Reading a nanobody interface on soluble KIT ligand

A tyrosine on one of the target's strands stands out at this site, because it hydrogen bonds to the backbone of the starting nanobody's CDR3 loop, while neighboring helices supply much of the surrounding surface. The target is annotated as soluble KIT ligand from Listeriaceae, and the sequence may cover only one domain. Every structure and outcome here comes from computer prediction, with no binding measured.

Target: MNVTQKLYISQKECFDTIVSSAIYDVKNATGKTVQRHKLEGHKYQRTMSNGALATTKIVQVKPYELYQFETSSRVNTHTTTYTIKSTSETTCEVTYNELIETEKTLNKMNNIIVGFMFGFFRKKRVKNLLKSIELSVINESKKKQEKSAAKSEQ

Starting nanobody: EVQLVESGGGLVQPGGSLRLSCAASGRTYSVEAIGWFRQAPGQEREFVALILYLDPSGDYSDSAKGRFTISRDNAKNTVYLQMNSLKPEDTGVYFCAAMDVVHYDFAYWGQGTQVTVSS

Backbone model:
């Protein structure tokens, strides 16, 4: 599956949010804080929504351009790639790419779709989730502005 | 970090209704996608419903369609699951969960609220 979404945030803002999520995910799963330049190659266990254990590996991190990770179970490997391209000083395009590989090909459509996320995820829903990255950046900016304004009035 | 607190569970007769609440706080992007899951004794946890901040239409499992409605109060950062026409097979612990939108996985879970549908 391949989905491209224009975001009204810079390439740097988009990438920084993705990397912050990766650092948080590692901390949530392992209790360890990993510096962003040490993320590539990091491997950790996580519990999937259905309760199953999976292994996540951060495969590739190209500053501001690419974040790729792999989540493996007993039967499936899901590789996800975020590619970010600047479209202006304040805008970017993010491309979500998903590749699913199975160790056996018997009935792979049913196993792949159900096992990765909540099974029946649509391209439109992925686009809306990518827009949530933009919303996160906007909300963080509003919080900083509100803090600065409150401090100045005192 | 994300914190989720469920409430509204209880005992109800078949055909009755309950409204579950999930109060969310913490990292902003993690609360943009909230789902409900349920687990009956001896069963695997199963998907019930999902709502996005940017798309309030909701997405439902086959067992939930037509009976359950997921909704969101963005001002209170709270997600609701209205459950109507409840059946004994709806009995279980209901969890709300927040999606890690980057990794497309429900990484943050509440403690759960018990729903029992019994005569």
């Amino acid at each position: 599956m391949n989905v491209t979404q224009k975001l009204y945030i810079s390439q740097k803002e988009c990438f920084d949010t993705i990397v912050s999520s990766a650092i948080y995910d590692v901390k949530n799963a392992t209790g360890k804080t990993v510096q962003r330049h040490k993320l590539e190659g990091h491997k950790y266990q996580r519990t999937m929504s259905n309760g199953a254990l999976a292994t996540t590996k951060i495969v590739q991190v190209k500053p501001y351009e690419l974040y790729q990770f792999e989540t493996s179970s007993r039967v499936n490997t899901h590789t996800t790639t975020y590619t970010i391209k600047s479209t202006s000083e304040t805008t970017c395009e993010v491309t979500y790419n998903e590749l699913i590989e199975t160790e056996k090909t018997l009935n792979k459509m049913n196993n792949i779709i159900v096992g990765f996320m909540f099974g029946f995820f649509r391209k439109k829903r992925v686009k809306n989730l990518l827009k949530s990255i933009e919303l996160s950046v906007i909300n963080e900016s509003k919080k900083k502005q509100e803090k600065s304004a409150a401090k100045s009035e005192q | 970090e994300v914190q989720l607190v469920e409430s509204g569970g209880g005992l109800v007769q078949p055909g009755g209704s309950l409204r579950l609440s999930c109060a969310a706080s913490g990292r902003t992007y993690s609360v943009e996608a909230i789902g409900w899951f349920r687990q009956a004794p001896g069963q695997e946890r199963e998907f019930v419903a999902l709502i996005l901040y940017l798309d309030p239409s909701g997405d439902y499992s086959d067992s939930a369609k037509g009976r359950f409605t997921i909704s969101r109060d963005n001002a209170k950062n709270t997600v609701y699951l209205q459950m109507n026409s409840l059946k004994p097979e709806d009995t279980g612990v209901y969890f709300c969960a927040a999606m890690d939108v980057v990794h497309y996985d429900f990484a943050y879970w509440g403690q759960g609220t018990q729903v029992t549908v019994s005569s």

That tyrosine is Tyr82. Numbering runs sequentially along each chain, without an antibody scheme. Changed residues always belong to the binder, and the partners they touch belong to the target. Each variant is built on the best design so far and compared with it, and its changes carry forward only if it ranks better.

The first variant changes His103 to Glu and Ala107 to Lys in CDR3. The histidine hydrogen bonds to Tyr67 and rests against Ala22, Asp25, Arg46 and Phe69, while the alanine grazes Asn28. The variant ranks far worse, with no reliable placement on the target. A carboxylate may sit badly so near Asp25, though the lysine could also be responsible.

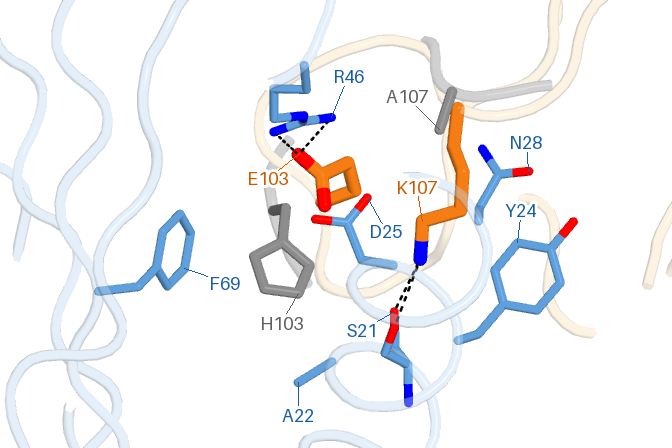
His103 to Glu and Ala107 to Lys near the target's Asp25, Asn28 and Arg46, with old side chains gray, new ones orange and target residues blue. Each close-up shows one of several predicted models, with close polar atoms joined by dashes; the discussion ignores those that don't recur across predictions.

Next come Tyr29 to Val in CDR1 and Asp100 to Ile in CDR3. Both old residues hydrogen bond to Ser21; the tyrosine also touches Ser136, and the aspartate lies near the like-charged Asp25. This ranks worse, and the pose is uncertain. Neither replacement side chain can hydrogen bond, which may outweigh removing the repulsion.

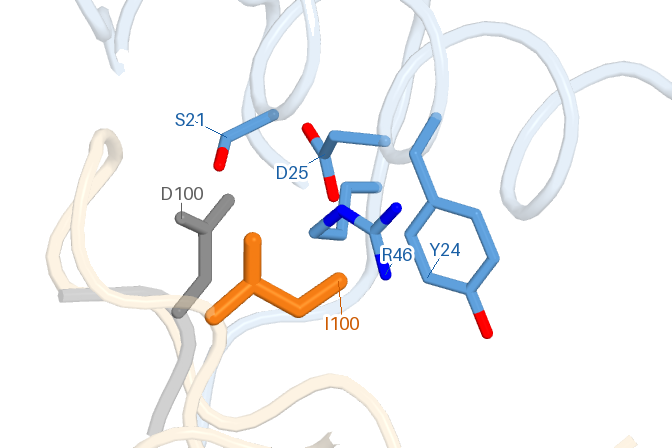
Asp100 to Ile beside the target's Ser21, Tyr24 and Asp25.

Another variant combines Leu54 to Ile in CDR2, His103 to Val and Tyr104 to Met. The leucine touches Lys131, the histidine sits between Asp25 and Arg46, and the tyrosine covers Tyr96, Met117, Val126 and Leu129. The modelled interaction gets stronger, so all three carry forward. Ile54 adds Asn128 and Leu135, Val103 leans on Arg46, and Met104 reaches Leu130. The binder's Asp105 also gains hydrogen bonds to Ser49. Flexible methionine may fit this hydrophobic patch better than a rigid ring.

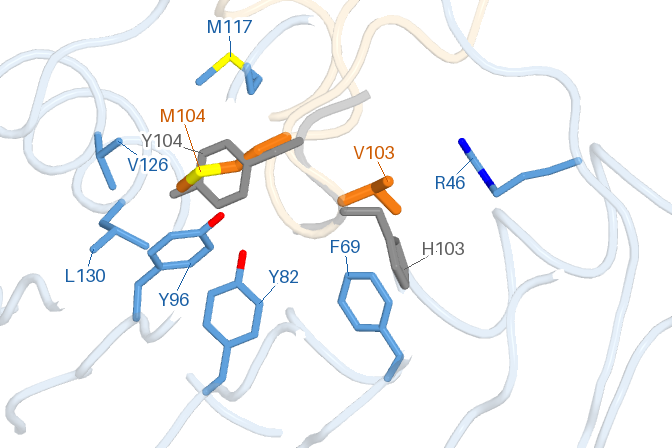
Tyr104 to Met and His103 to Val among the target's Arg46, Phe69, Tyr96 and Val126.

Glu32 to Thr and Met99 to Arg replace residues lying against Ser132 and against Phe121 and Leu129, respectively. The result ranks worse. The pose shifts, Thr32 picks up Leu129, and Arg99 hardly reaches it. The binder's Val102 loses its backbone hydrogen bond to Tyr82, suggesting that charge on this greasy surface unsettles CDR3.

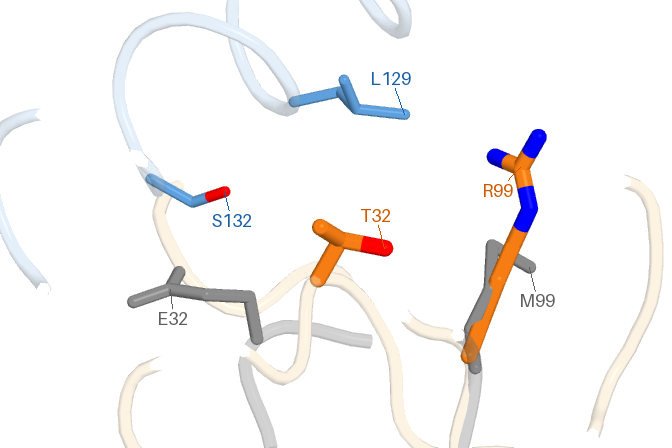
Glu32 to Thr and Met99 to Arg by the target's Leu129 and Ser132, with the old binder laid onto the new pose.

Tyr29, now touching Thr17, Ser21, Ser132 and Ser136, goes to Asn, together with Tyr53 to Phe against Leu135. The modelled interaction weakens. Phe53 keeps its contact, but Asn29 makes only a backbone hydrogen bond to Ser136, so lost packing at 29 is the likelier cost.

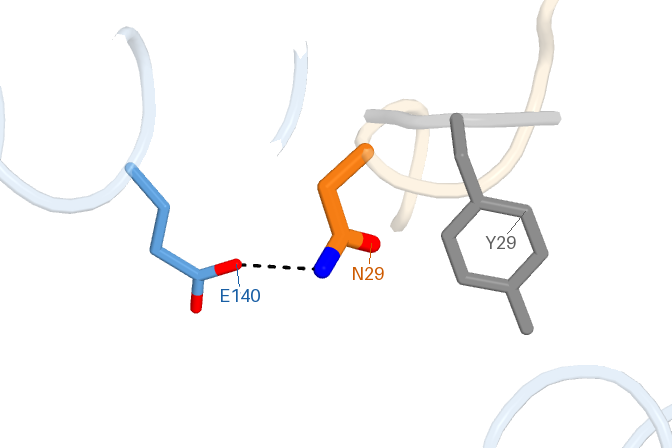
Tyr29 to Asn near the target's Glu140, with the old binder laid onto the new pose.

Leu52 to Ser alters a residue that brushes Asn128 and Leu129, and Met99 to Glu one that rests on Phe121 and Leu129. This pair ranks worse. Ser52 hydrogen bonds to Asn128 and Glu99 forms a salt bridge with Arg125, but the pose moves. The binder's Asp59 loses its own bridge to Arg125, and Val102 again loses its bond to Tyr82. Either charge at 99 seems a poor trade for hydrophobic contact.

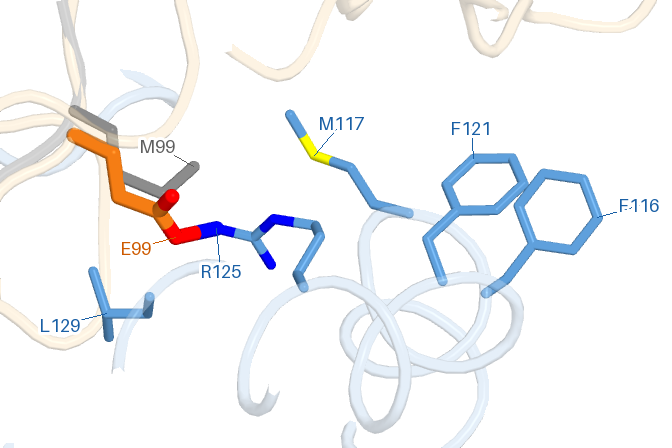
Met99 to Glu near the target's Phe121, Arg125 and Leu129.

The next changes are Arg27 to Pro and Val101 to Ala. The arginine lies on Tyr24; the valine touches Leu129 and bonds to Tyr82 through its backbone. The variant ranks far worse and has no dependable pose. Proline may distort CDR1, or alanine may leave a gap by Leu129.

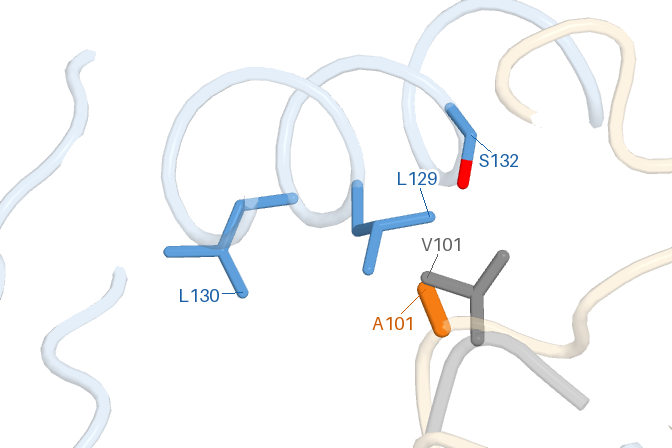
Val101 to Ala beside the target's Leu129, Leu130 and Ser132.

Tyr29 to Ile is paired with Ile54 to Leu, the starting residue there. The tyrosine spans Thr17, Ser21, Ser132 and Ser136, and the isoleucine touches Asn128, Lys131 and Leu135. This ranks better and becomes the best design so far. Leu54 meets Lys131 and Ser132, while Ile29 finds Ile133, a hydrophobic partner the tyrosine misses. That match may explain the gain, although the two changes cannot be separated.

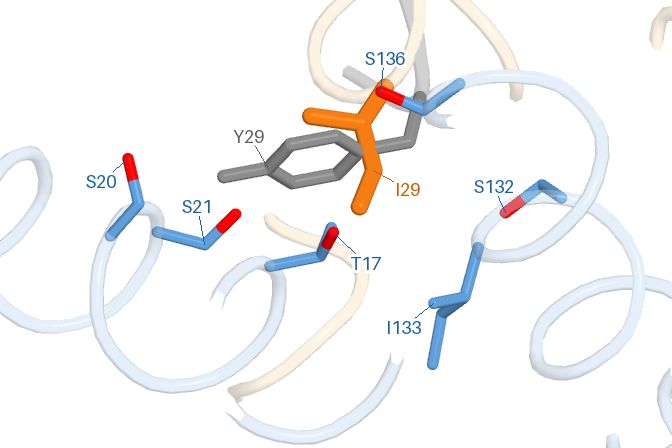
Tyr29 to Ile among the target's Thr17, Ser21, Ile133 and Ser136.

Asp100 to Arg reverses the charge beside Asp25, and Phe106 to Trp enlarges the ring on Ser49. The modelled interaction gets much weaker. Arg100 does form a salt bridge with Asp25, and Trp106 stays on Ser49, but the binder's Ile29, Val102 and Met104 lose packing against Ile133, Tyr82 and Val126. The added bulk probably disturbs the close fit.

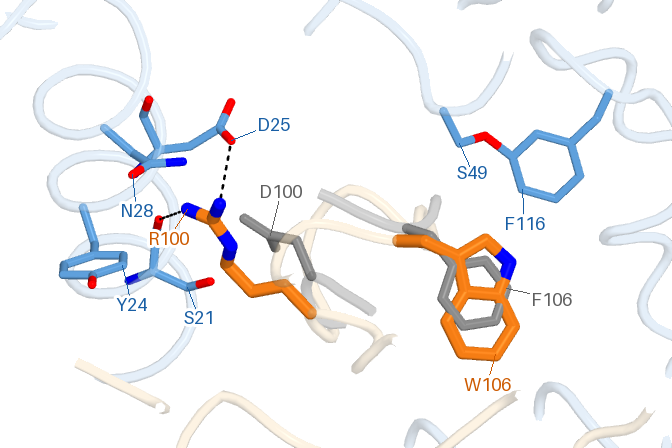
Asp100 to Arg and Phe106 to Trp near the target's Tyr24, Asp25 and Ser49.

Val103 to Phe, Met104 to Leu and Phe106 to Trp come together. The valine lightly touches Asp25, Arg46, Phe69 and Met117; the methionine covers Tyr96, Met117, Val126 and Leu129; the phenylalanine meets Ser49. The combination ranks far worse. Phe103 presses on Ala22, Asp25 and Phe69, Leu104 misses Val126, and the binder's Val102 no longer packs against Tyr82. Crowding is again plausible.

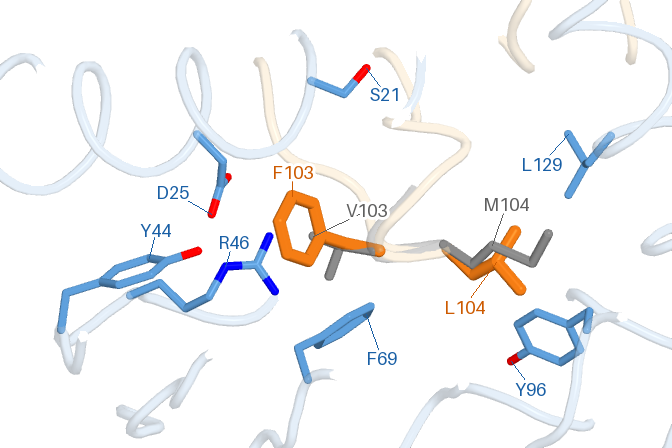
Met104 to Leu and Val103 to Phe by the target's Asp25, Phe69, Tyr96 and Leu129.

With Phe106 to Met and Ala107 to Trp, the old contacts are Ser49 for the ring and slight ones with Asp25, Asn28 and Arg46 for the alanine. The ranking is far worse, and no trustworthy pose emerges. There may be too little room for tryptophan at 107.

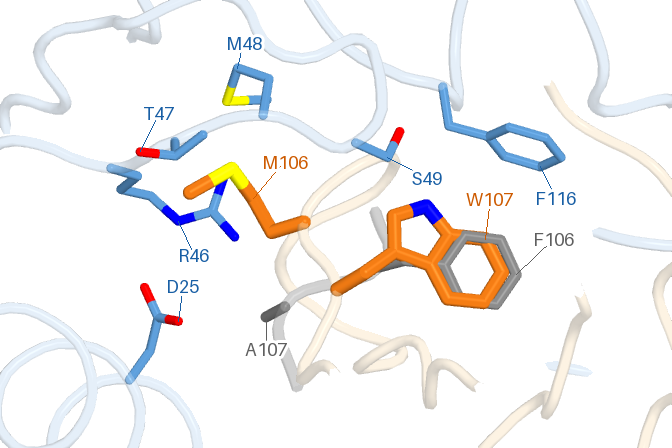
Phe106 to Met and Ala107 to Trp near the target's Asp25, Arg46 and Ser49, with the variant laid onto the earlier design's pose.

In CDR2, Tyr53 to Lys and Leu54 to Asn replace residues resting on Leu135 and on Lys131 and Ser132. The modelled interaction strengthens, and both are kept. Lys53 still touches Leu135, Asn54 hydrogen bonds to the backbone of Asn128, and the binder's Thr28 gains hydrogen bonds to Glu140 and Lys143. Polar side chains may suit this largely polar stretch of helix.

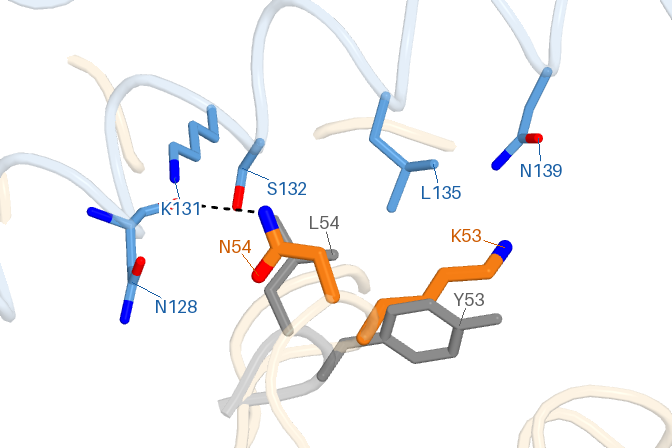
Leu54 to Asn and Tyr53 to Lys along the target's Asn128, Lys131 and Leu135.

Then come Arg27 to Glu, Leu50 to Asn and Asp55 to Glu. The arginine bonds to Ser20 and lies on Tyr24, the leucine skims Arg125, and the aspartate bonds to Asn128. The variant ranks worse. Asn50 and Glu55 both engage Arg125, but Glu27 only grazes Glu140, which the binder's Thr28 lets go. Loosening CDR1 probably costs more than CDR2 gains.

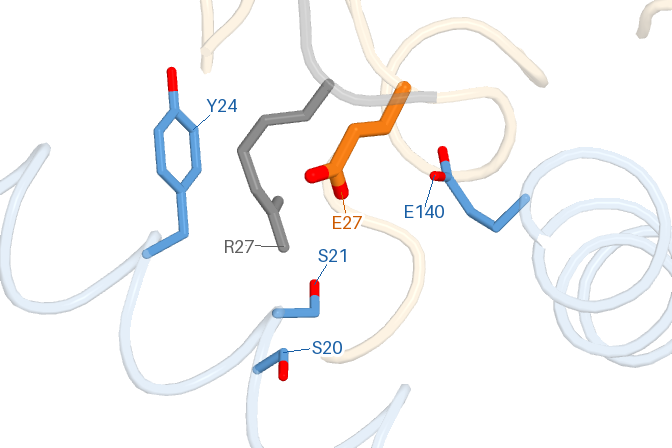
Arg27 to Glu near the target's Ser20, Tyr24 and Glu140.

Met104 to Leu is tried with Asp105 to Glu. The methionine contacts Tyr96, Phe121, Val126, Leu129 and Leu130, and the aspartate forms a salt bridge with Arg46 and hydrogen bonds to Ser49. The modelled interaction gets weaker. Leu104 retains only Tyr96 and Leu129, and Glu105 holds Ser49 but loses the bridge. Even conservative changes appear to miss the geometry here.

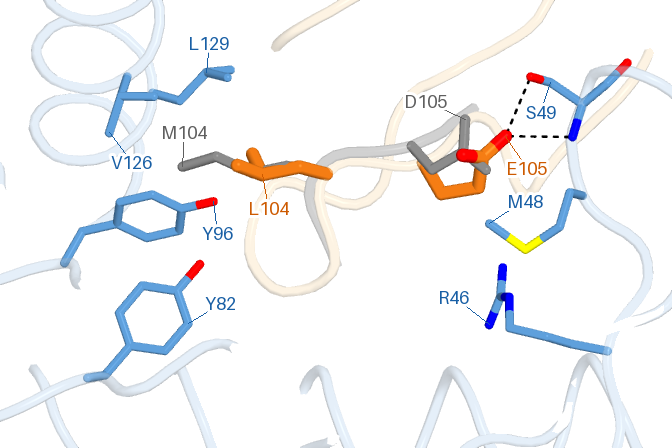
Met104 to Leu and Asp105 to Glu by the target's Arg46, Ser49, Tyr96 and Leu129.

Val103 to Glu and Asp105 to Ser move the acid along CDR3. The valine brushes Asp25, Arg46 and Phe69, while the aspartate holds Arg46 and Ser49. This ranks worse. Glu103 takes over the salt bridge and bonds to Tyr44, but lies close to Asp25. Ser105 bonds to Arg46 and abandons Ser49. Repulsion and those lost bonds likely both matter.

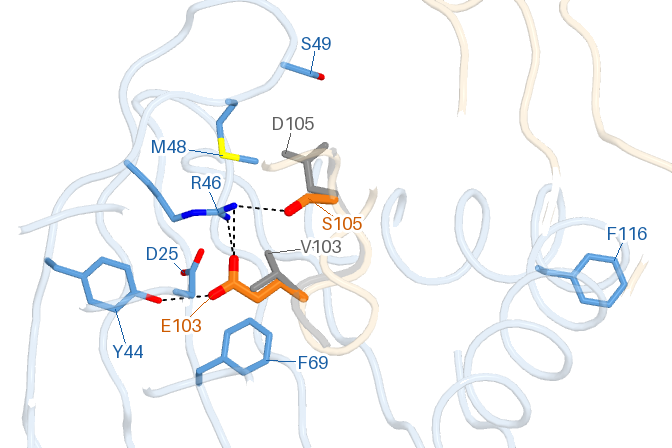
Val103 to Glu and Asp105 to Ser near the target's Asp25, Tyr44, Arg46 and Ser49.

Asp55 to Val and Asp100 to Asn remove one acid bonded to Asn128 and another lying near Asp25. The variant ranks better and is carried forward. Val55 packs against Asn128, and Asn100 hydrogen bonds to the backbone of Ser21. Asparagine plausibly relieves the repulsion while staying small and polar, unlike isoleucine or arginine, though Val55 may share the credit.

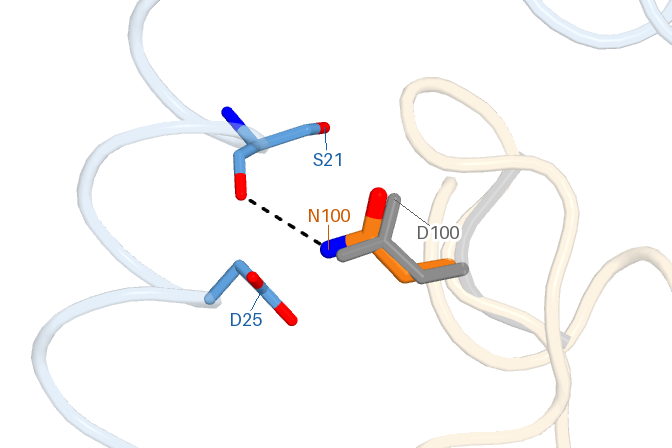
Asp100 to Asn beside the target's Ser21 and Asp25.

Ile29 to Phe, Met104 to Phe and Asp105 to Glu all add size. The isoleucine touches Thr17, Ile133 and Ser136, the methionine Tyr96, Val126 and Leu129, and the aspartate Arg46 and Ser49. The modelled interaction is much weaker. Both rings keep the old partners, while Glu105 again loses the salt bridge and the binder's Val102 leaves Tyr67. These contacts only partly explain so large a drop.

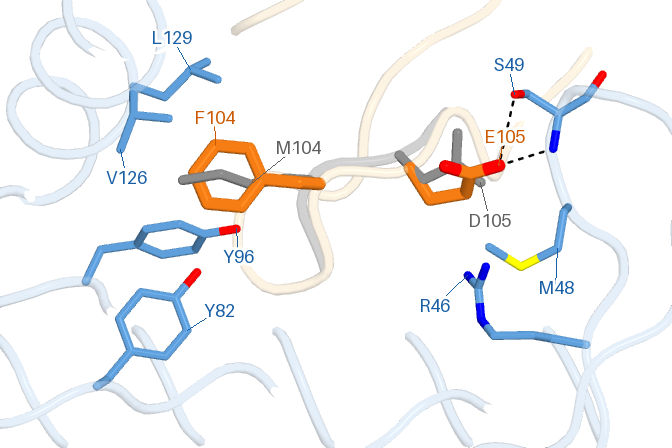
Met104 to Phe and Asp105 to Glu among the target's Arg46, Ser49, Tyr96 and Val126.

Leu50 to Ile alters a faint contact with Met117, and Asp105 to Ile replaces the acid holding Arg46 and Ser49. The result ranks far worse. The pose shifts, putting Ile50 on Phe120 and Ile105 on Thr71, and the binder's Arg27 loses Ser20. Asp105 probably helps fix the nanobody's orientation.

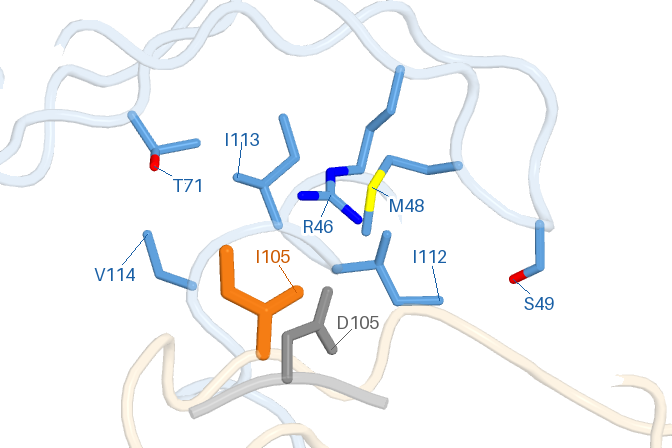
Asp105 to Ile near the target's Arg46, Ser49 and Thr71.

The best design overall is the variant that introduces Val55 and Asn100, and it also carries Ile29, Lys53, Asn54, Val103 and Met104. It ranks far better than the start, with a confidently predicted interface.

Final nanobody: EVQLVESGGGLVQPGGSLRLSCAASGRTISVEAIGWFRQAPGQEREFVALILKNVPSGDYSDSAKGRFTISRDNAKNTVYLQMNSLKPEDTGVYFCAAMNVVVMDFAYWGQGTQVTVSS

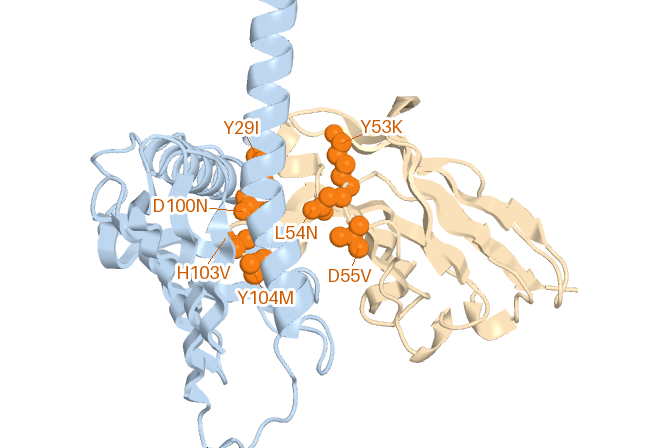
The final complex, with the target pale blue, the binder pale orange and side chains that differ from the start as orange spheres.

The predictions favor a closely fitted CDR3, with the caveat that no change is tested alone. Val101 and Val102 present their backbone to the target's Tyr82, Met99 covers Leu129, and flexible Met104 fills the patch around Tyr96 and Val126. Near the target's Asp25, the preference is for a small neutral polar residue at 100 and compact side chains at 103 and 107. Position 105 does best as aspartate, which holds both Arg46 and Ser49. Outside CDR3, the favored binder keeps Arg27 on Ser20 and Tyr24, Ile29 against Ile133 and Asp59 paired with Arg125, and it accepts polar residues at 53 and 54. The predictions argue against charge at 99, an acid at 103, extra bulk in CDR3, and new salt bridges that come at the expense of packing or the bonds to Tyr82.